Client: The target is a molybdopterin dinucleotide-binding domain-containing protein from Archaeoglobales.

Target sequence: MKFGKFIKRVTIEVIVARNSHQGEAAENKFSDEFLQNSAVLYLHPDYAKEMGFKEGDVVELESDEKTIRVKVAYSDTAPEKGGLMPNSIFSNYFVEGNMKKFEAAISPSTGDVTKVEEILLSDTK

Starting nanobody, numbered sequentially: EVQLQESGGGLVQAGGSLRLSCAASGSIAGALYVGWYRQAPGKQREVVAVIFSTGLLYYVDSVKGRFTISRDNAKNTVYLQMNSLKPEDTAVYYCNVRYGGRNPYSEWGKGTLVTVSS

The predicted pose of the binder on its target:
Amino acid sequence: MKFGKFIKRVTIEVIVARNSHQGEAAENKFSDEFLQNSAVLYLHPDYAKEMGFKEGDVVELESDEKTIRVKVAYSDTAPEKGGLMPNSIFSNYFVEGNMKKFEAAISPSTGDVTKVEEILLSDTK
Amino acid sequence: EVQLQESGGGLVQAGGSLRLSCAASGSIAGALYVGWYRQAPGKQREVVAVIFSTGLLYYVDSVKGRFTISRDNAKNTVYLQMNSLKPEDTAVYYCNVRYGGRNPYSEWGKGTLVTVSS
Repeated sequence: MKFGKFIKRVTIEVIVARNSHQGEAAENKFSDEFLQNSAVLYLHPDYAKEMGFKEGDVVELESDEKTIRVKVAYSDTAPEKGGLMPNSIFSNYFVEGNMKKFEAAISPSTGDVTKVEEILLSDTK
Repeated sequence: EVQLQESGGGLVQAGGSLRLSCAASGSIAGALYVGWYRQAPGKQREVVAVIFSTGLLYYVDSVKGRFTISRDNAKNTVYLQMNSLKPEDTAVYYCNVRYGGRNPYSEWGKGTLVTVSS
């Protein structure tokens, strides 16, 4: 059970990785688990501490009126003042495939991590 | 603007197969994802199968192992091979192409009816 959060909405720059931080995608590119596990935001531990986020926390990312929920994970290779996401349906929800970065507001969330289906159905309404 | 046209729908008995095609009027190679959705009468539209630009595939649980999505970028065409069809698969099937980014753009086909009789 995780309590308390430094309740701030902070705008950060998110870098989209090209396989370097997730390693190569497993050959199991049909796995729902692999797709869903890409709902993750990597933060440098020092920056996460500064913002009040711990590993395993669920955070909301909002950019251009689109919002997803992702899990925080620590990475020493994440930007000192920003975030890093794998190249996935979740990061590509905000940027087109050849763009390497986007800005997003990050804030704490009590909700579950966004499911792949939520993204796939968001355009139909 | 890309236009999409589905074909291959029809009436089939349970256990049968159909192959849906979605022809695009232009290149879909740059799409964030392409896929098939369906809507049965009285139900909300649901995603059936999707190919992401990364090459990853998604299938809704009810069609896993029975349906196969594929694409041919040279022909600007997306396919859905539907095997072991069930009456519950009866729906209008729609092709969808999504371009991502700050101003997302989506194209939908007009749909093709699949009816699976018991």

All structures and binding effects here come from computation, not experiment.

What is predicted to change in binding with L to Y at position 32, V to M at 50 and Y to D at 99?

Consultant: Binder L32 in CDR1 touches target N92, V50 in CDR2 touches target L120, and Y99 in CDR3 has no stable partner. The predicted change: none. Y32 adds hydrogen bonds to the backbone of target S88 and I89, M50 keeps the same partner, and D99 stays unengaged. The parent sequence stands.

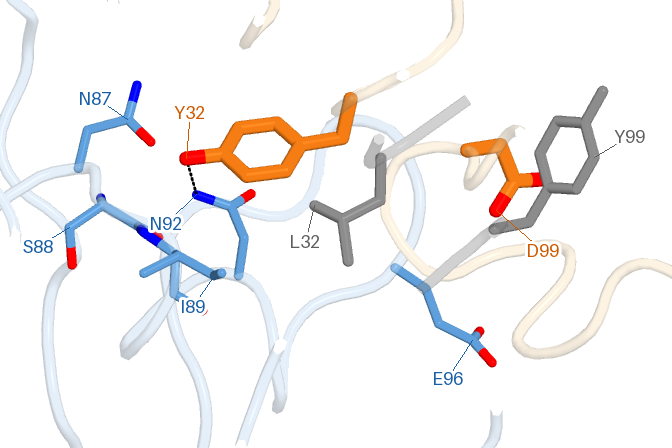
Positions 32 (L to Y) and 99 (Y to D), with old side chains gray, new ones orange, and target S88, I89, N92 and E96 blue. Here and below, any dashes link polar atoms that lie close in one sampled model; the text counts only contacts that most of the models share.

Client: Does L to E at position 56 bind more tightly or more loosely?

Consultant: L56 in CDR2 lies against target F34 and L35. The variant is predicted to bind about as well, so it is not kept. Glutamate reaches both residues, probably through its nonpolar stem.

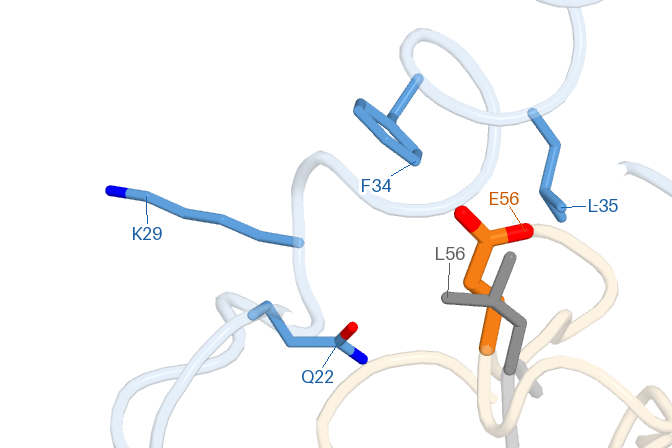
L to E at position 56, with target F34 and L35.

Client: What are G to R at position 100, G to A at 101 and R to Y at 102 likely to do?

Consultant: In CDR3, G100 grazes target N92, the G101 backbone hydrogen-bonds to target K66, and R102 forms a salt bridge with target D64. Likely nothing, by prediction. R100 finds no partner, A101 meets target N92 and Y93, and Y102 meets target K66. New packing may offset the lost polar bonds.

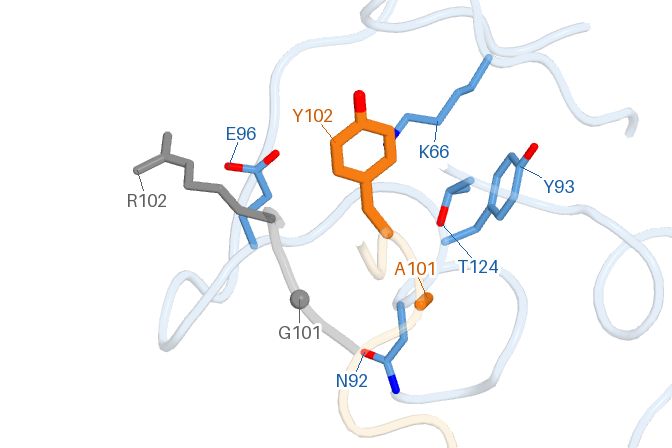
G to A at position 101 and R to Y at 102, with target K66, N92 and Y93.

Client: Evaluate L to F at position 32, T to N at 54 and N to R at 103.

Consultant: L32 contacts target N92, T54 in CDR2 brushes target N87, and N103 in CDR3 holds nothing. No discernible effect on affinity is predicted. F32 preserves the contact, while N54 and R103 make no lasting ones.

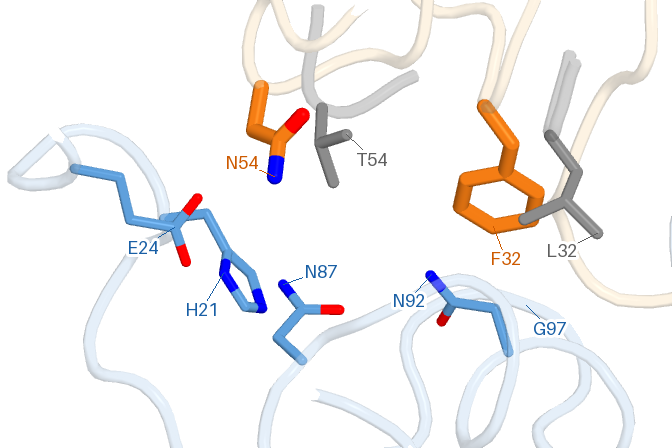
L to F at position 32 and T to N at 54, with target N87 and N92.

Client: Give me a verdict on the effect of G to S at position 101.

Consultant: G101 offers only its backbone bond to target K66. Predicted effect: none. Serine keeps that bond and adds others to target N92, V95 and E96. Such bonds may merely replace bonds to water, and the parent sequence remains.

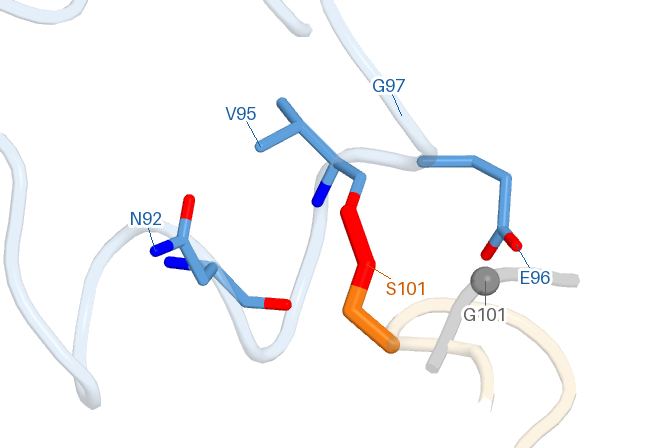
G to S at position 101, with target N92, V95 and E96.

Client: Is binding tighter or looser with R to L at position 98?

Consultant: R98 in CDR3 only skims target Y93, S122 and D123. Far looser, by prediction, so the mutation is dropped. The variant has no reliable modelled pose, and arginine's faint contacts don't explain why.

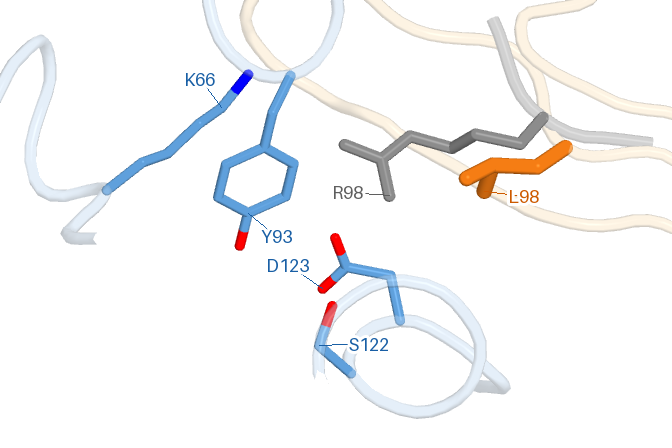
R to L at position 98, with target Y93, S122 and D123.

Client: What should I expect from L to Y at position 32, T to I at 54 and R to I at 98?

Consultant: L32 rests on target N92, while T54 and R98 make only the glancing contacts already described. Likely no change in predicted binding, so the parent sequence stays. Y32 again bonds to the target backbone, I54 meets target Q22, and I98 meets target D123 and T124. Arginine is thus replaceable, at least alongside these other mutations.

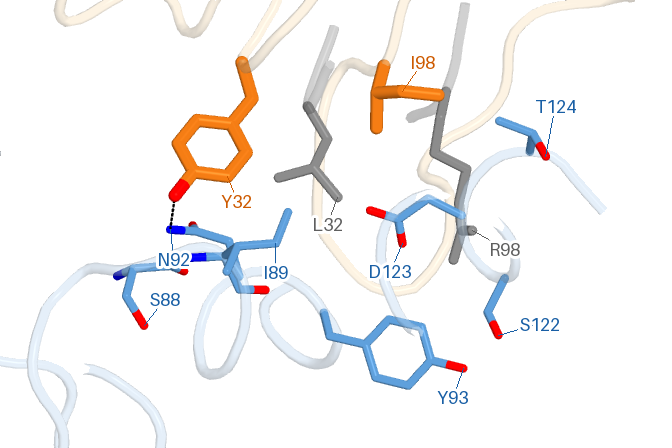
L to Y at position 32 and R to I at 98, with target S88, I89, D123 and T124.

Client: Assess Y to F at position 33, T to N at 54 and L to E at 56.

Consultant: Y33 in CDR1 sits against target L120, T54 brushes target N87, and L56 covers target F34 and L35. Predicted affinity increases, and this becomes the parent sequence. F33 keeps target L120, N54 hydrogen-bonds to the backbone of target N87, and E56 retains target L35. Binder L32 also gains target I89 and Y93, and binder F52 gains target V116, suggesting a snugger fit. No single mutation can be credited, since N54 and E56 both appeared in neutral variants and F33 is untested alone.

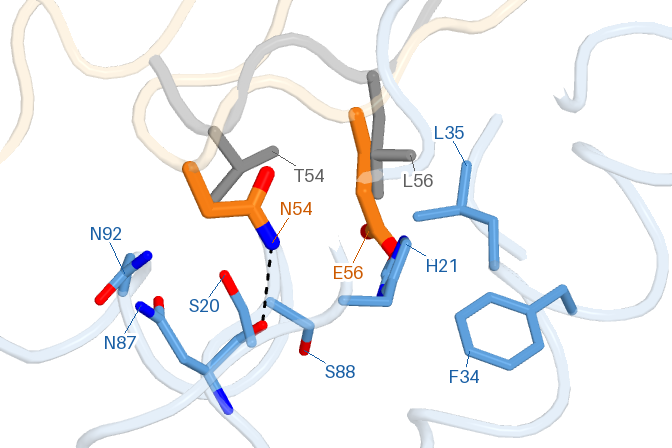
T to N at position 54 and L to E at 56, with target F34, L35 and N87.

Client: What follows from E to D at position 56?

Consultant: E56 leans on target L35. The prediction: improvement. D56 is carried forward. It keeps that contact, while the backbone of binder S106 gains a hydrogen bond to target T124 and binder S53 loses one to target N92. The shorter side chain may let the nanobody settle differently, though the local contacts don't explain the gain.

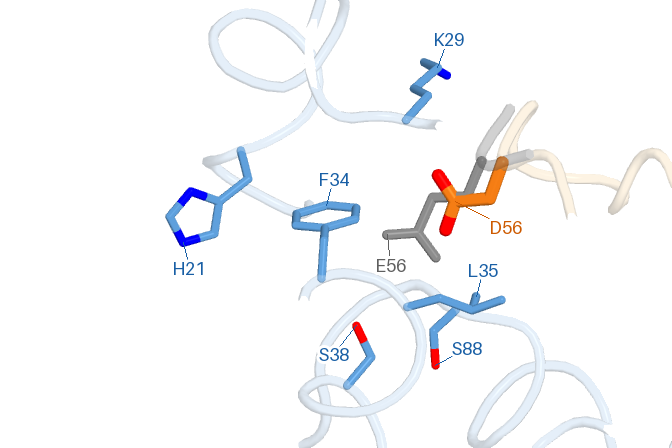
E to D at position 56, with target H21, K29 and L35.

Client: Do D to E at position 56, R to K at 98 and Y to R at 105 tighten or loosen binding?

Consultant: D56 touches target L35. R98 now hydrogen-bonds to target S122 and the backbone of target I119, and lies against target T124. Y105 in CDR3 grazes target T124 and K125. They are predicted to loosen it, so none is kept. E56 touches target F34 and L35, K98 trades arginine's bonds for a salt bridge with target D123, and R105 skims that aspartate. Undoing the previous gain probably contributes.

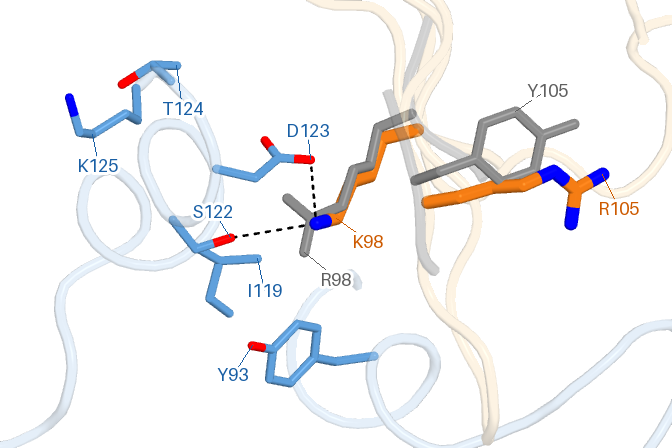
R to K at position 98 and Y to R at 105, with target I119, S122, D123 and T124.

Client: What is F to L at position 52 likely to do?

Consultant: F52 in CDR2 spans target L35, I89, V116 and L120. Likely diminish binding, the prediction says, so F52 stays. Leucine reaches only target I89, and seems too small to cover this hydrophobic patch.

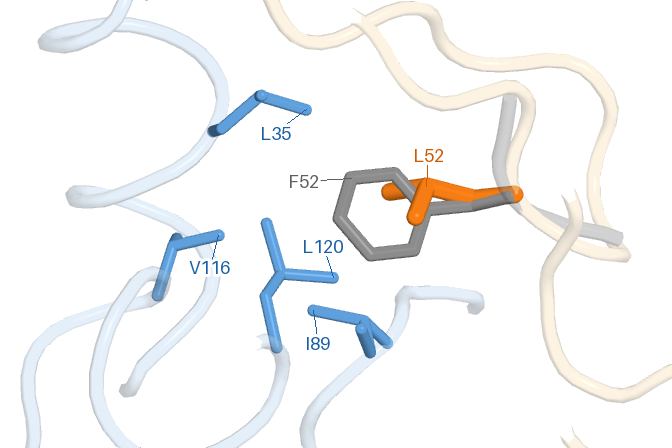
F to L at position 52, with target L35, I89, V116 and L120.

Client: Evaluate L to D at position 32.

Consultant: L32 nestles against target I89, N92 and Y93. Predicted affinity decreases sharply, and leucine is retained. Aspartate holds none of them, and binder N54 loses its bond to target N87. A small charged group probably suits this site poorly, since it has accepted the larger, uncharged tyrosine and phenylalanine.

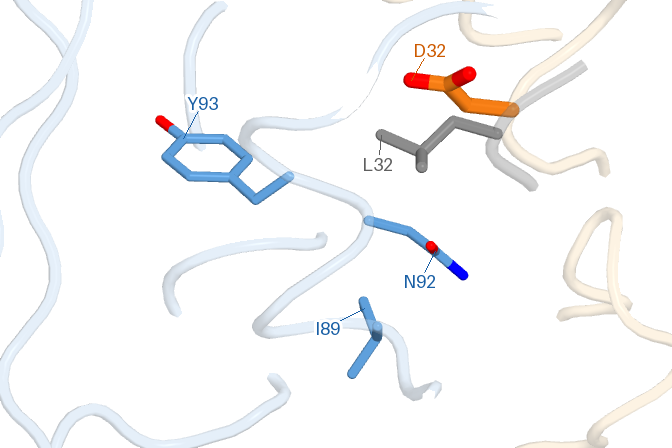
L to D at position 32, with target I89, N92 and Y93.

Client: Sum up R to K at position 98, N to R at 103 and Y to R at 105.

Consultant: R98 bonds to target I119 and S122, N103 is free, and Y105 grazes target T124 and K125. The prediction: decline. The parent sequence is unchanged. K98 again pairs with target D123, neither new arginine engages, and binder S106 loses its bond. Lysine may be unable to reproduce arginine's hydrogen bonds, but both variants carrying K98 also carry R105.

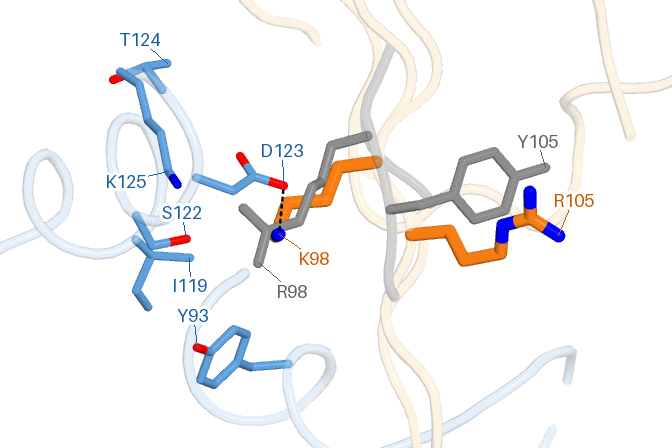
R to K at position 98 and Y to R at 105, with target I119, S122 and D123.

Client: Does D to S at position 56 bind more tightly or more loosely?

Consultant: D56 rests against target L35. More loosely, as modelled, so aspartate stays. Serine only brushes target H21 and L35, and the bond from binder S106 disappears. Aspartate's size may fit best, because charge alone can't explain its advantage over glutamate.

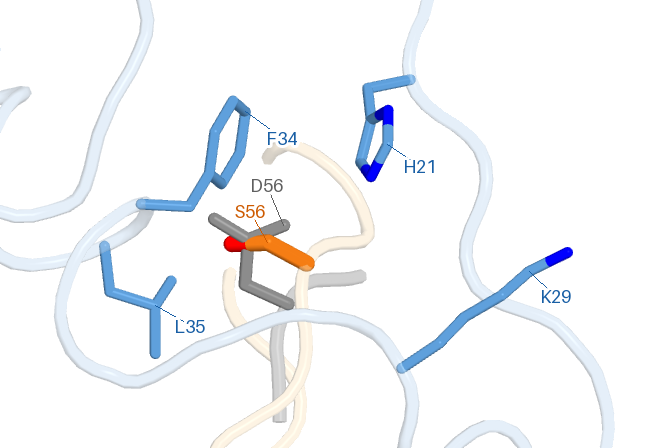
D to S at position 56, with target H21 and L35.

Client: What are L to P at position 57, Y to D at 59 and R to E at 102 likely to do?

Consultant: L57 and Y59 in CDR2 lightly touch target L35 and D32, respectively, and R102 now just skims target D64 and E96. Likely diminish predicted binding greatly, so all are discarded. P57 meets target F30, D59 and E102 sit near target D32 and D64, and binder Y37 loses its packing against target L120. Charge repulsion or a strand distorted by proline could be responsible.

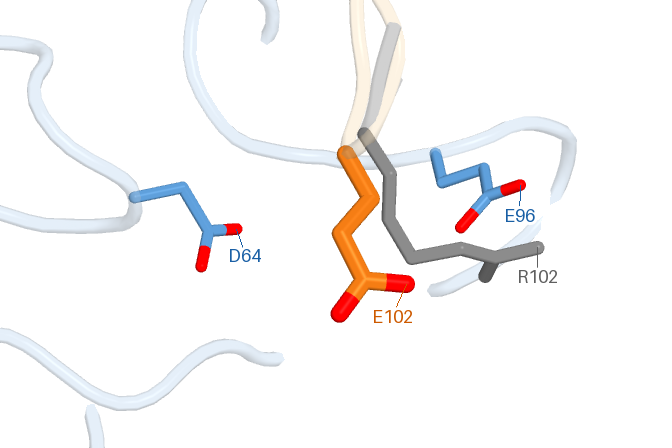
R to E at position 102, with target D64 and E96.

Client: Assess G to E at position 55.

Consultant: G55 in CDR2 has no steady partner. No discernible effect on affinity is predicted, so glycine stays. Glutamate only grazes target K29, apparently too lightly for the opposite charges to matter.

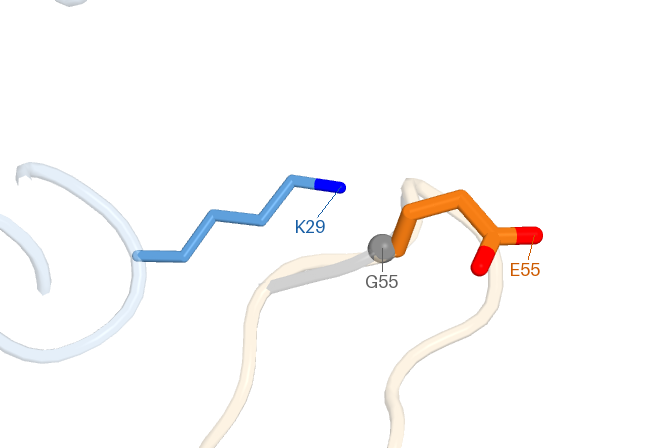
G to E at position 55, with target K29.

Client: Which design comes out best, and what does this target want?

Consultant: The best carries Y to F at position 33, T to N at 54 and L to D at 56. It is predicted to bind far better than the start, with a confidently modelled interface.

Final sequence: EVQLQESGGGLVQAGGSLRLSCAASGSIAGALFVGWYRQAPGKQREVVAVIFSNGDLYYVDSVKGRFTISRDNAKNTVYLQMNSLKPEDTAVYYCNVRYGGRNPYSEWGKGTLVTVSS

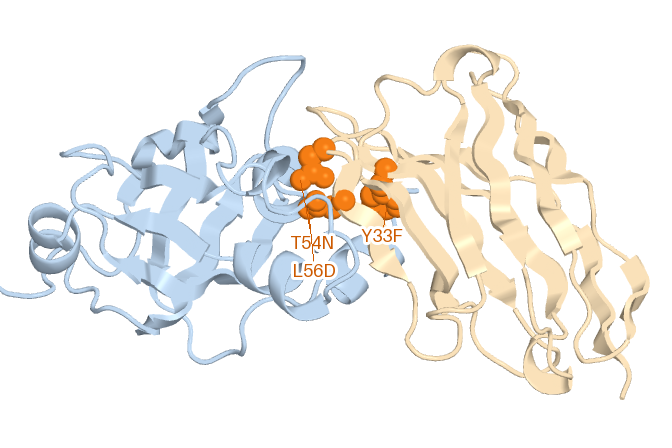
The final complex, with the target pale blue, the binder pale orange and the mutated side chains as orange spheres.

Consultant: The predictions favor hydrophobic coverage of target L120, supplied by binder F33, V50, F52 and Y58 and by framework Y37 and V47. They favor an aromatic ring at 52, which also spans target L35, I89 and V116, and a bulky uncharged residue at 32.

Around that core, they favor aspartate at 56 and keeping arginine at 98. Binder N54 and Y37 hydrogen-bond to the target backbone, Y58 bonds to target E117, and framework K64 pairs with target D32.

They disfavor aspartate at 32, leucine at 52 or 98, serine at 56, K98 together with R105, and proline at 57 combined with acids at 59 and 102. Extra hydrogen bonds alone, as from serine at 101, bring no predicted gain.